Engineer: The target is a nuclease: MRHWTCSKVNIKNMKLTESQIQKQCVAWFRLRFPSIEPLFFSVPNGGARNVWTGRVMREEGARAGVADLILLIPKGGYASLCIEMKTANGKQSAAQVAFMELARKMRNKYVVCRSFDEFQKEVNEYLGL

The starting nanobody is: EVQLVESGGGVVQPGGSLRLSCAASGFTFSKYWMSWVRQAPGKGPEWVSSIYPGGRLTLYADSVKGRFTISRDNSKNTLYLQMNSLRPEDTALYYCARDSSRKFSGVLEYSSQGTLVTVSS

Modelled complex:
């Protein structure tokens, strides 16, 4: 069909995963800030999802609810910037809310980003740009 | 009305190359993240690559990194995918997709038309 609109019956949708959005955010950060990018890193929420692997990871210090990304640079009266990536409709878990509240109480900035544009804005604001 | 028209598909041997094009109209092309999505027979859609509105940031699925190159020409409202070192598993219908919003929501819209790429010996 040579012409069509978003109103046509044949329009399909695909949602990117949180991981795919996060990859875009990290790539941009590394391109934009090459001198400080080693202090910007992800916090893996785990590997294999069986009980055995989960127990070992917890004993090695893995914690549920930690923000997806950390910028370990003090700025603007904050100790660090914690970023939780979500899709447009994603919700924080109870563990994520608990981590967020404590991180903020201890003078970290914690933000939830639902798009690349939000991520870019929050990072620029944090860095004073 | 939004239109995305793919072309450039065909039959190619493993190791070969193809260049896909997507002509866009009905929206401000230069303001949108654009993507390629593919769907192999009997499988769900798979994200392949995305490109920033300004063209300076590109991203790729792990399965195509180093082999595929996404680009755009905002003056011609055209999106491209250069596919090199093609493999049989790249066989799929390839779709040009637009982000549903100008803020990169992560929801990709595309038509059912696409352009067919077949990689077979």
């Amino acid at each position: 069909m040579r012409h069509w609109t978003c109103s046509k019956v044949n329009i399909k949708n695909m949602k990117l995963t949180e991981s795919q959005i996060q990859k875009q955010c990290v790539a941009w950060f590394r391109l934009r800030f090459p001198s400080i990018e080693p202090l910007f890193f992800s916090v893996p929420n785990g590997g294999a999802r069986n009980v055995w692997t989960g127990r070992v990871m917890r004993e090695e210090g893995a914690r549920a609810g930690v923000a997806d990304l950390i910028l370990l640079i003090p700025k603007g009266g904050y100790a660090s910037l914690c970023i939780e990536m979500k899709t447009a409709n994603g919700k924080q878990s109870a563990a994520q809310v608990a981590f967020m509240e404590l991180a903020r109480k201890m003078r970290n900035k914690y933000v939830v980003c639902r798009s690349f544009d939000e991520f870019q804005k929050e990072v620029n604001e944090y860095l004073g740009l | 009305e939004v239109q995305l028209v793919e072309s450039g598909g065909g039959v190619v041997q493993p190791g070969g190359s193809l260049r896909l094009s997507c002509a866009a109209s009905g929206f401000t092309f230069s303001k949108y993240w654009m993507s390629w999505v593919r769907q192999a027979p009997g499988k769900g859609p798979e994200w392949v690559s995305s490109i920033y509105p300004g063209g300076r940031l590109t991203l790729y699925a792990d399965s195509v990194k180093g082999r595929f190159t996404i680009s755009r020409d905002n003056s011609k409202n055209t999106l491209y995918l250069q596919m090199n070192s093609l493999r049989p598993e790249d066989t799929a219908l390839y779709y040009c997709a637009r982000d549903s919003s100008r803020k990169f929501s992560g929801v990709l819209e595309y038509s059912s038309q696409g352009t067919l790429v077949t990689v077979s010996s």

Analyst: All structures and binding effects here come from predicted complexes and their scored interfaces, not from measurements.

Engineer: The first step is L59V/K103L. Binder Leu59 rests against target Gln24, and binder Lys103 against target Asp117. What happens?

Analyst: The pair is superior by the score and carries forward. Val59 touches target Lys23 as well as Gln24, and Leu103 still meets Asp117. Hydrogen bonds appear from binder Ser50 to target Gln24 and from the backbone of binder Tyr60 to target Lys23. The shorter valine may let this face settle closer, though neither substitution is tested alone.

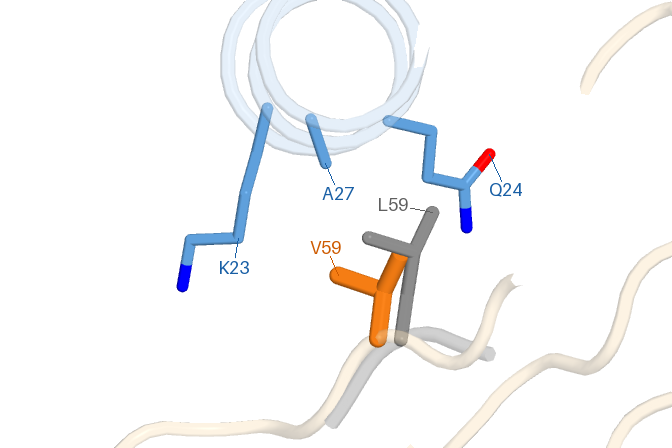
L59V is shown with the old side chain gray, the new one orange, and target Lys23, Gln24 and Ala27 blue. Dashes in these pictures mark polar contacts in a single prediction; the description keeps to bonds found in a majority of the models.

Engineer: What about V59S/L103Y, replacing the valine on target Lys23 and Gln24 and the leucine on target Asp117?

Analyst: That is inferior by the score, so Val59 and Leu103 stay. No reliable pose emerges. Serine may offer too little nonpolar surface, or tyrosine may fit poorly.

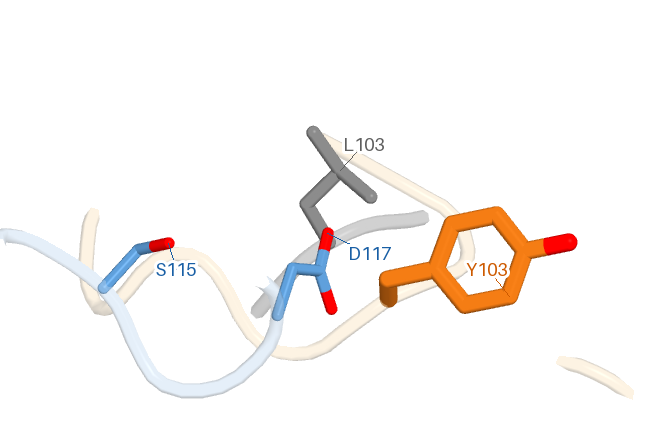
L103Y is shown near target Ser115 and Asp117.

Engineer: Next is Y52F/L57G. Binder Tyr52 touches target Phe116, while binder Leu57 lies against target Ala27 and Trp28.

Analyst: By the score it is superior, making it the best design so far. Phe52 takes over Ala27 and Trp28, Gly57 only grazes target Leu31, and binder Phe104 gains target Ile21. Removing the leucine plausibly frees a nonpolar patch for the phenyl ring, so the substitutions may work together.

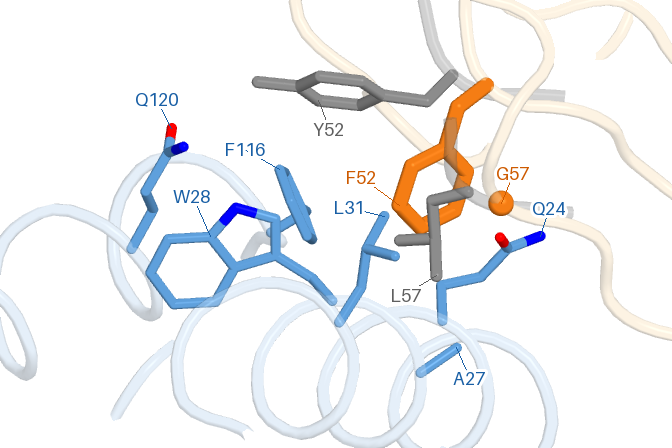
Y52F/L57G is shown with target Ala27, Trp28, Leu31 and Phe116.

Engineer: How does T58Q/G106L fare? Binder Thr58 brushes target Ala27, and binder Gly106 shares a backbone hydrogen bond with target Leu16.

Analyst: It is far inferior by the score and is dropped. The binder cannot be placed with confidence. One possibility is that a side chain at 106 crowds a spot where the backbones come close.

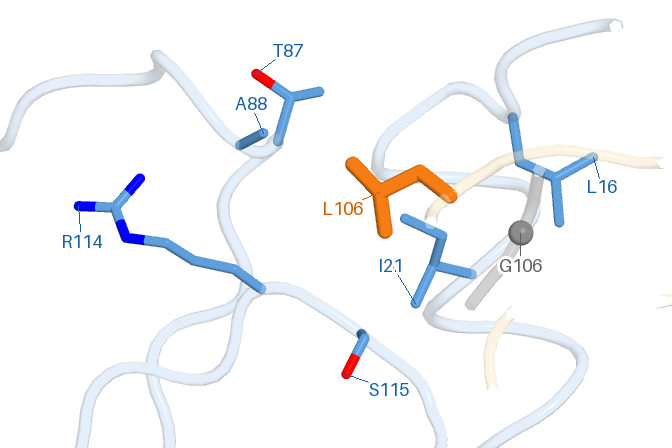
G106L is shown with target Leu16, Ile21, Arg114 and Ser115.

Engineer: F104K/G106V changes that same glycine, along with binder Phe104, which contacts target Leu16, Ile21, Gln24 and Phe116.

Analyst: This too is far inferior by the score and is set aside. Lys104 only skims target Arg114 and Ser115. Val106 touches target Leu16, Ile21 and Ser115 but lacks the backbone bond, and binder Tyr60 loses its bond to target Lys23. A charge probably suits the largely nonpolar patch poorly, and valine may disturb the backbone pairing.

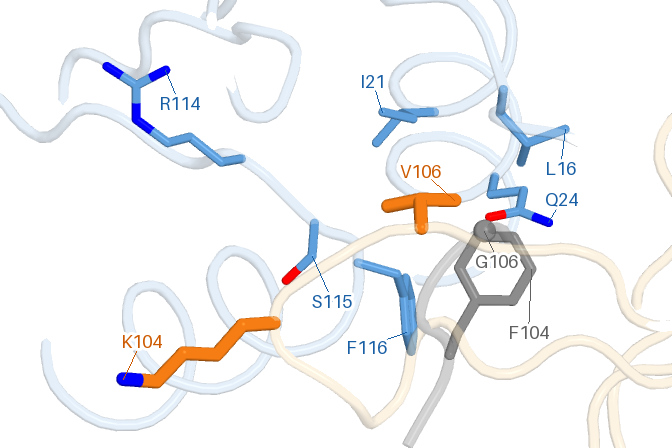
F104K/G106V is shown with target Leu16, Ile21, Arg114, Ser115 and Phe116.

Engineer: And R56L/V59K? Binder Arg56 leans on target Leu31, and binder Val59 on target Lys23 and Gln24.

Analyst: The best design so far stands, as this variant is far inferior by the score. Its pose is uncertain, but a lysine at 59 might be repelled by target Lys23.

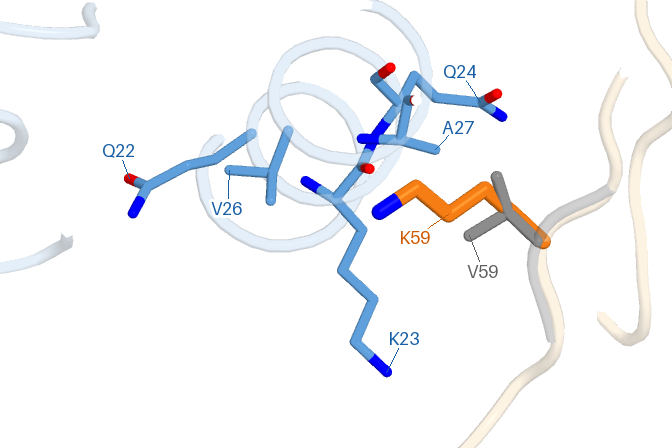
V59K is overlaid on the earlier pose near target Lys23, Gln24 and Ala27.

Engineer: Consider F52I/F104Q. Binder Phe52 covers target Ala27 and Trp28, and binder Phe104 sits among target Leu16, Ile21, Gln24 and Phe116.

Analyst: It is about level by the score and is not adopted. Ile52 contacts target Trp28 and Leu31, Gln104 finds no lasting partner, and binder Ser50 loses its bond to target Gln24. The contacts do not explain why so little changes, but Phe104 appears dispensable in this pairing.

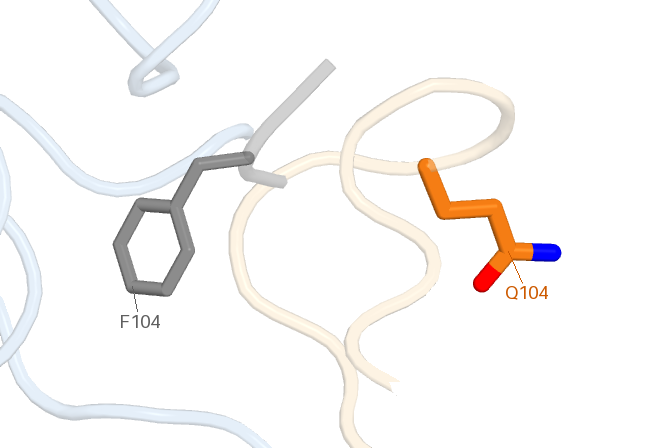
F104Q is shown with the old binder overlaid on the new pose and no target residue near enough to draw.

Engineer: F104S/E109D replaces that ring again, plus binder Glu109, which lightly touches target Lys12 and Asn13. What follows?

Analyst: A far inferior result by the score, so neither is kept. Ser104 just reaches target Ser115, and Asp109 remains as marginal as the glutamate. The binder shifts, gaining contacts with target Lys8, Val9 and Ile11, while its Tyr110 loses the backbone bond to target Lys12. That disrupted pairing may account for the decline.

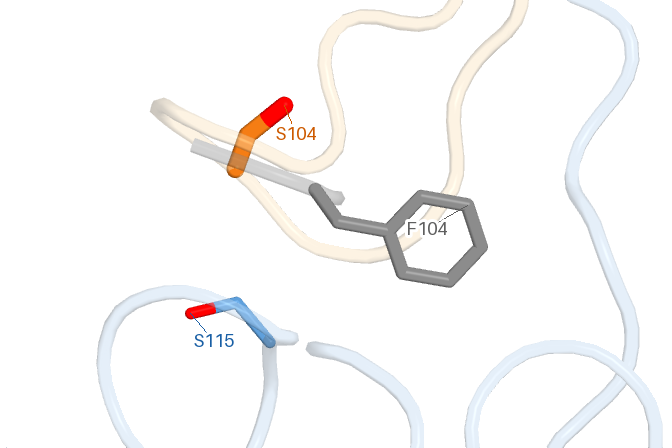
F104S is shown near target Ser115, with the old binder overlaid on the new pose.

Engineer: What of F104H/L108V? Binder Phe104 has the same partners, and binder Leu108 touches target Leu16 while bonding backbone to backbone with target Met14.

Analyst: It comes out inferior by the score and is discarded. His104 makes no consistent contact. Val108 keeps the backbone bond but touches Met14 instead of Leu16. Having both side chains leave Leu16 may be the cost.

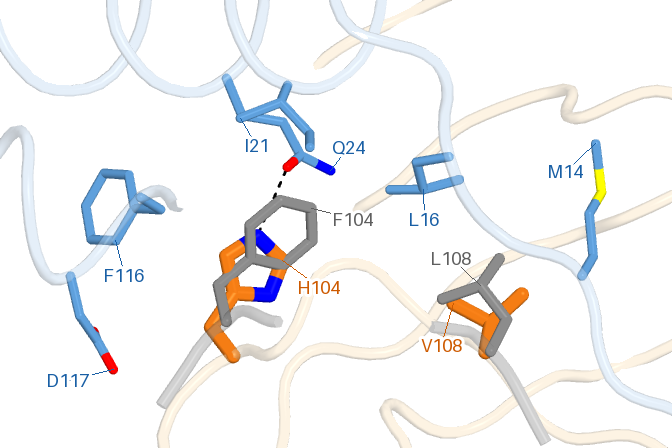
F104H/L108V is shown with target Met14, Leu16, Ile21 and Phe116.

Engineer: Next is W33Y/E109M. Binder Trp33 meets target Gln24 and Phe116, and binder Glu109 grazes target Lys12 and Asn13.

Analyst: This step is superior by the score, and both substitutions carry forward. Tyr33 keeps the same partners, while Met109 nestles against target Met1, Trp4 and Asn13. Binder Phe52 gains target Gln24, and binder Ser112 adds a hydrogen bond to the backbone of target Asn10, although binder Ser50 loses its bond to Gln24. Flexible, nonpolar methionine probably suits Met1 and Trp4 better than a carboxylate does, but Tyr33 may also contribute.

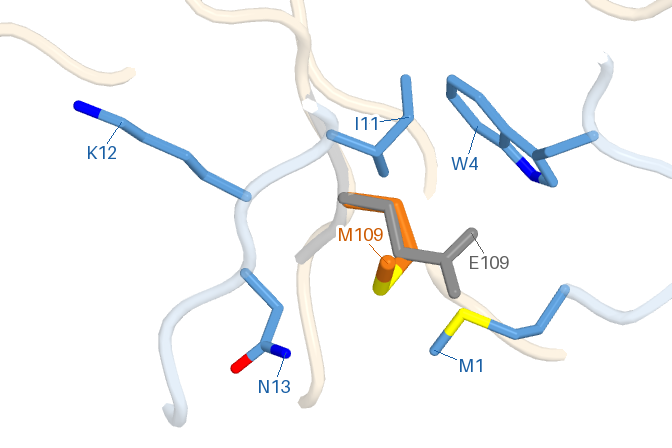
E109M is shown with target Met1, Trp4, Lys12 and Asn13.

Engineer: How about L108M/Y110E? Binder Leu108 contacts target Met14 and Leu16, and binder Tyr110 contacts target Lys12 and Asn13. Their backbones pair with Met14 and Lys12, respectively.

Analyst: Far inferior by the score, and not retained. The binder moves, and both new residues lie against target Trp4 without those backbone bonds. Binder Tyr33 and Phe52 also leave target Gln24. The original side chains may help hold the paired strands in register.

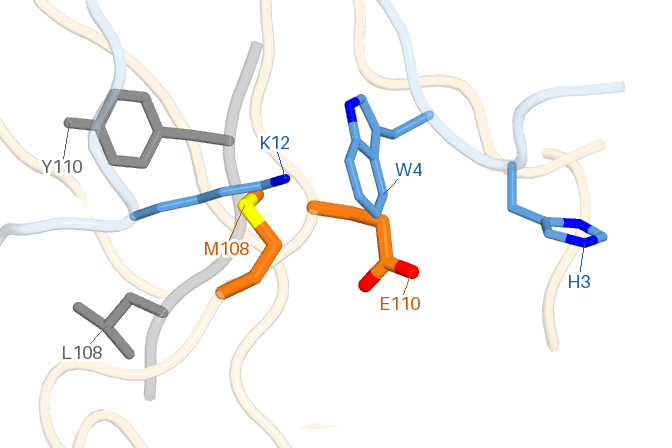
L108M/Y110E is shown near target His3, Trp4 and Lys12, with the old binder overlaid on the new pose.

Engineer: F52S/L108Y changes the same leucine and binder Phe52, which now spans target Gln24, Ala27, Trp28 and Leu31.

Analyst: By the score it is far inferior, so both original residues remain. There is no dependable pose to inspect. Serine would likely give up nonpolar packing, and tyrosine may be too bulky beside target Met14 and Leu16.

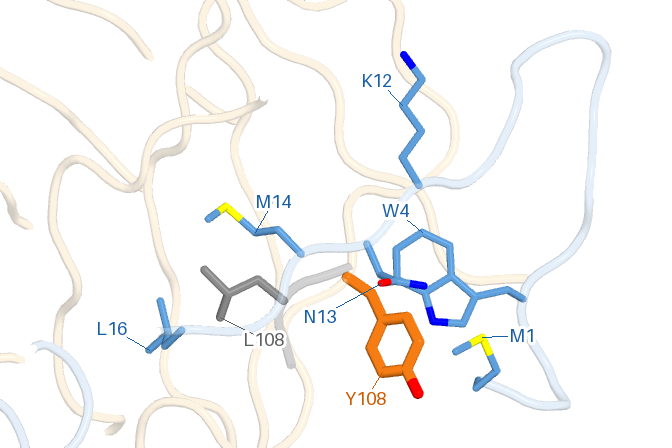
L108Y is overlaid on the earlier pose near target Trp4, Met14 and Leu16.

Engineer: What does R56L/Y110I do? Binder Arg56 touches target Leu31, and binder Tyr110 lies along target Lys12 and Asn13.

Analyst: It proves far inferior by the score and is dropped. The binder's placement is unresolved. Isoleucine may not replace the ring's broad surface, but R56L has now appeared in two far inferior pairs and could be responsible.

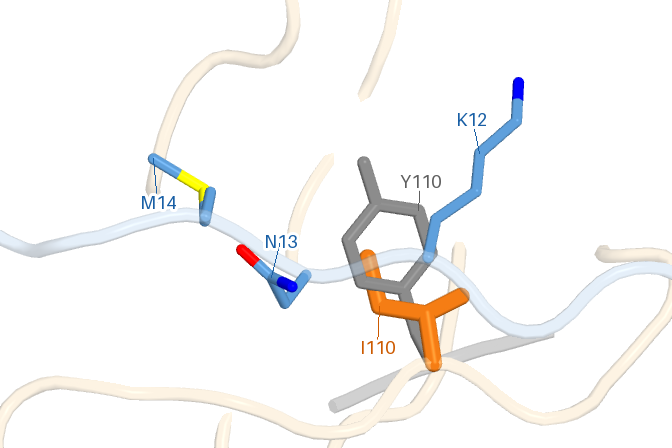
Y110I is overlaid on the earlier pose beside target Lys12, Asn13 and Met14.

Engineer: Then F52I/G106F, replacing the binder ring on target Gln24, Ala27, Trp28 and Leu31, and the glycine bonded to target Leu16?

Analyst: Against the best design so far, which stays, it is far inferior by the score. The prediction yields no trustworthy arrangement. Since F52I is tolerated alongside F104Q, crowding at 106 is the likelier cause, consistent with the leucine and valine variants there.

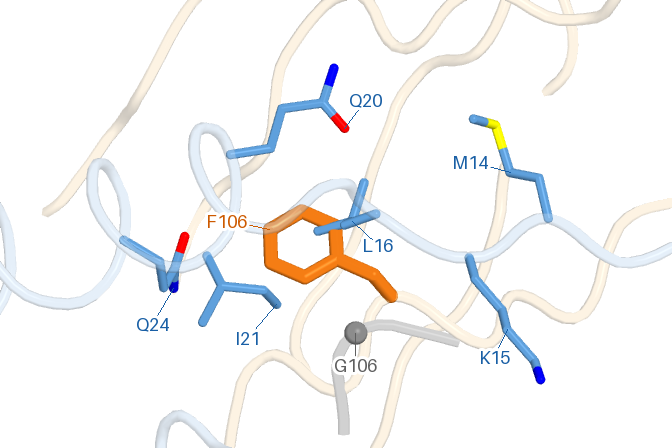
G106F is overlaid on the earlier pose near target Leu16, Gln20 and Ile21.

Engineer: And F104Y/L108D? Binder Phe104 now touches target Leu16, Gln24 and Phe116, and binder Leu108 still sits on target Met14 and Leu16.

Analyst: Neither is kept, because the pair is far inferior by the score. The pose is too doubtful to read contacts from. Burying aspartate's charge against methionine and leucine is a plausible penalty, though the added hydroxyl at 104 could matter too.

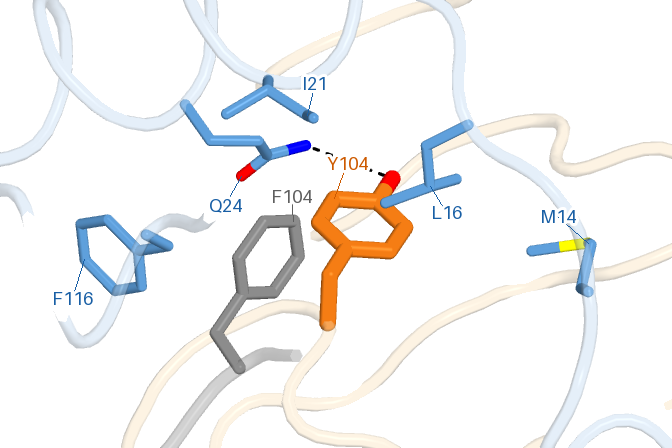
F104Y is shown with target Leu16, Ile21, Gln24 and Phe116.

Engineer: Y33A/M109E replaces binder Tyr33, on target Gln24 and Phe116, and binder Met109, on target Met1, Trp4 and Asn13. How does it compare?

Analyst: It is inferior by the score, so Tyr33 and Met109 stay. Ala33 has no stable contact, and Glu109 touches target Ile11 instead. Binder Ser50 regains its bond to target Gln24 and binder Leu103 reaches target Phe116, but binder Trp47, Phe52 and Phe104 lose contacts. Reduced packing at either substituted site could explain the result.

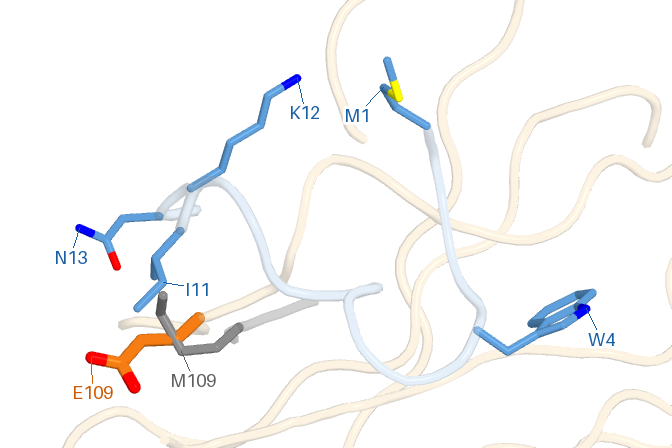
M109E is shown with target Met1, Trp4, Ile11 and Asn13.

Engineer: What about F52I/R56D? Binder Phe52 covers target Gln24, Ala27, Trp28 and Leu31, and binder Arg56 shares Leu31.

Analyst: That variant is far inferior by the score and is set aside. No convincing pose is predicted. Short, charged aspartate may be unable to mimic arginine's long hydrocarbon stem against Leu31. The leucine variants at 56 suggest that nonpolar character alone may not suffice either.

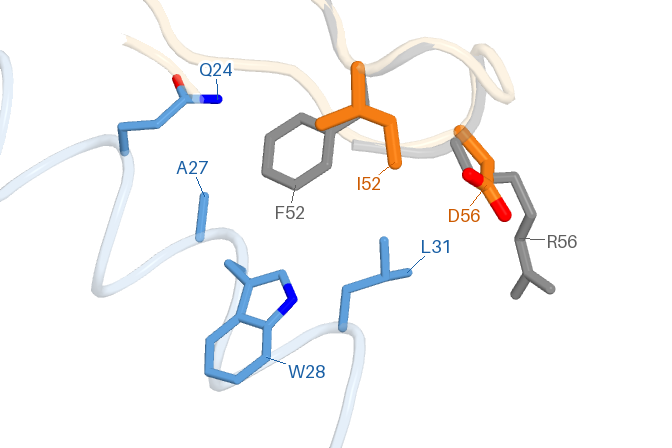
F52I/R56D is overlaid on the earlier pose near target Gln24, Ala27, Trp28 and Leu31.

Engineer: Which design is best overall?

Analyst: The one carrying W33Y/Y52F/L57G/L59V/K103L/E109M. It is far superior to the start by the score, and its interface is predicted with confidence. Its sequence is: EVQLVESGGGVVQPGGSLRLSCAASGFTFSKYYMSWVRQAPGKGPEWVSSIFPGGRGTVYADSVKGRFTISRDNSKNTLYLQMNSLRPEDTALYYCARDSSRLFSGVLMYSSQGTLVTVSS

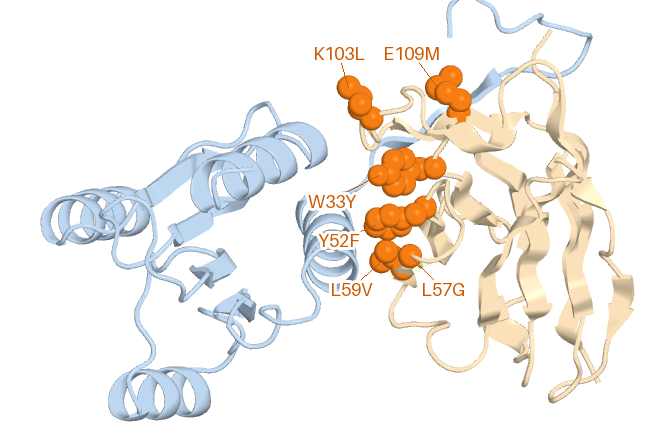
The final complex is shown with the target pale blue, the binder pale orange, and side chains that differ from the start as orange spheres.

Engineer: What does this target want from a binder?

Analyst: The predictions favor backbone pairing of binder Gly106, Leu108, Tyr110 and Ser112 with target Leu16, Met14, Lys12 and Asn10, respectively. Along that binder stretch they prefer glycine at 106, leucine at 108, an aromatic ring at 110, and a flexible nonpolar side chain at 109 to reach target Met1 and Trp4.

Against the target's helices, they favor binder rings at 33 and 52, with room left at 57, a compact nonpolar residue at 59, and arginine at 56. Binder Trp47 spans target Met14, Leu16, Gln20 and Lys23, and binder Asp62 forms a salt bridge with that lysine. Phenylalanine is a reasonable choice at binder 104, though one variant holds level without it.

Because the substitutions come in pairs, individual effects remain inferences. With that limit, the predictions argue against bulk at binder 106, acidic residues at 56, 108 or 110, lysine or serine at 59, and cutting the rings at 33 or 52 down to small side chains.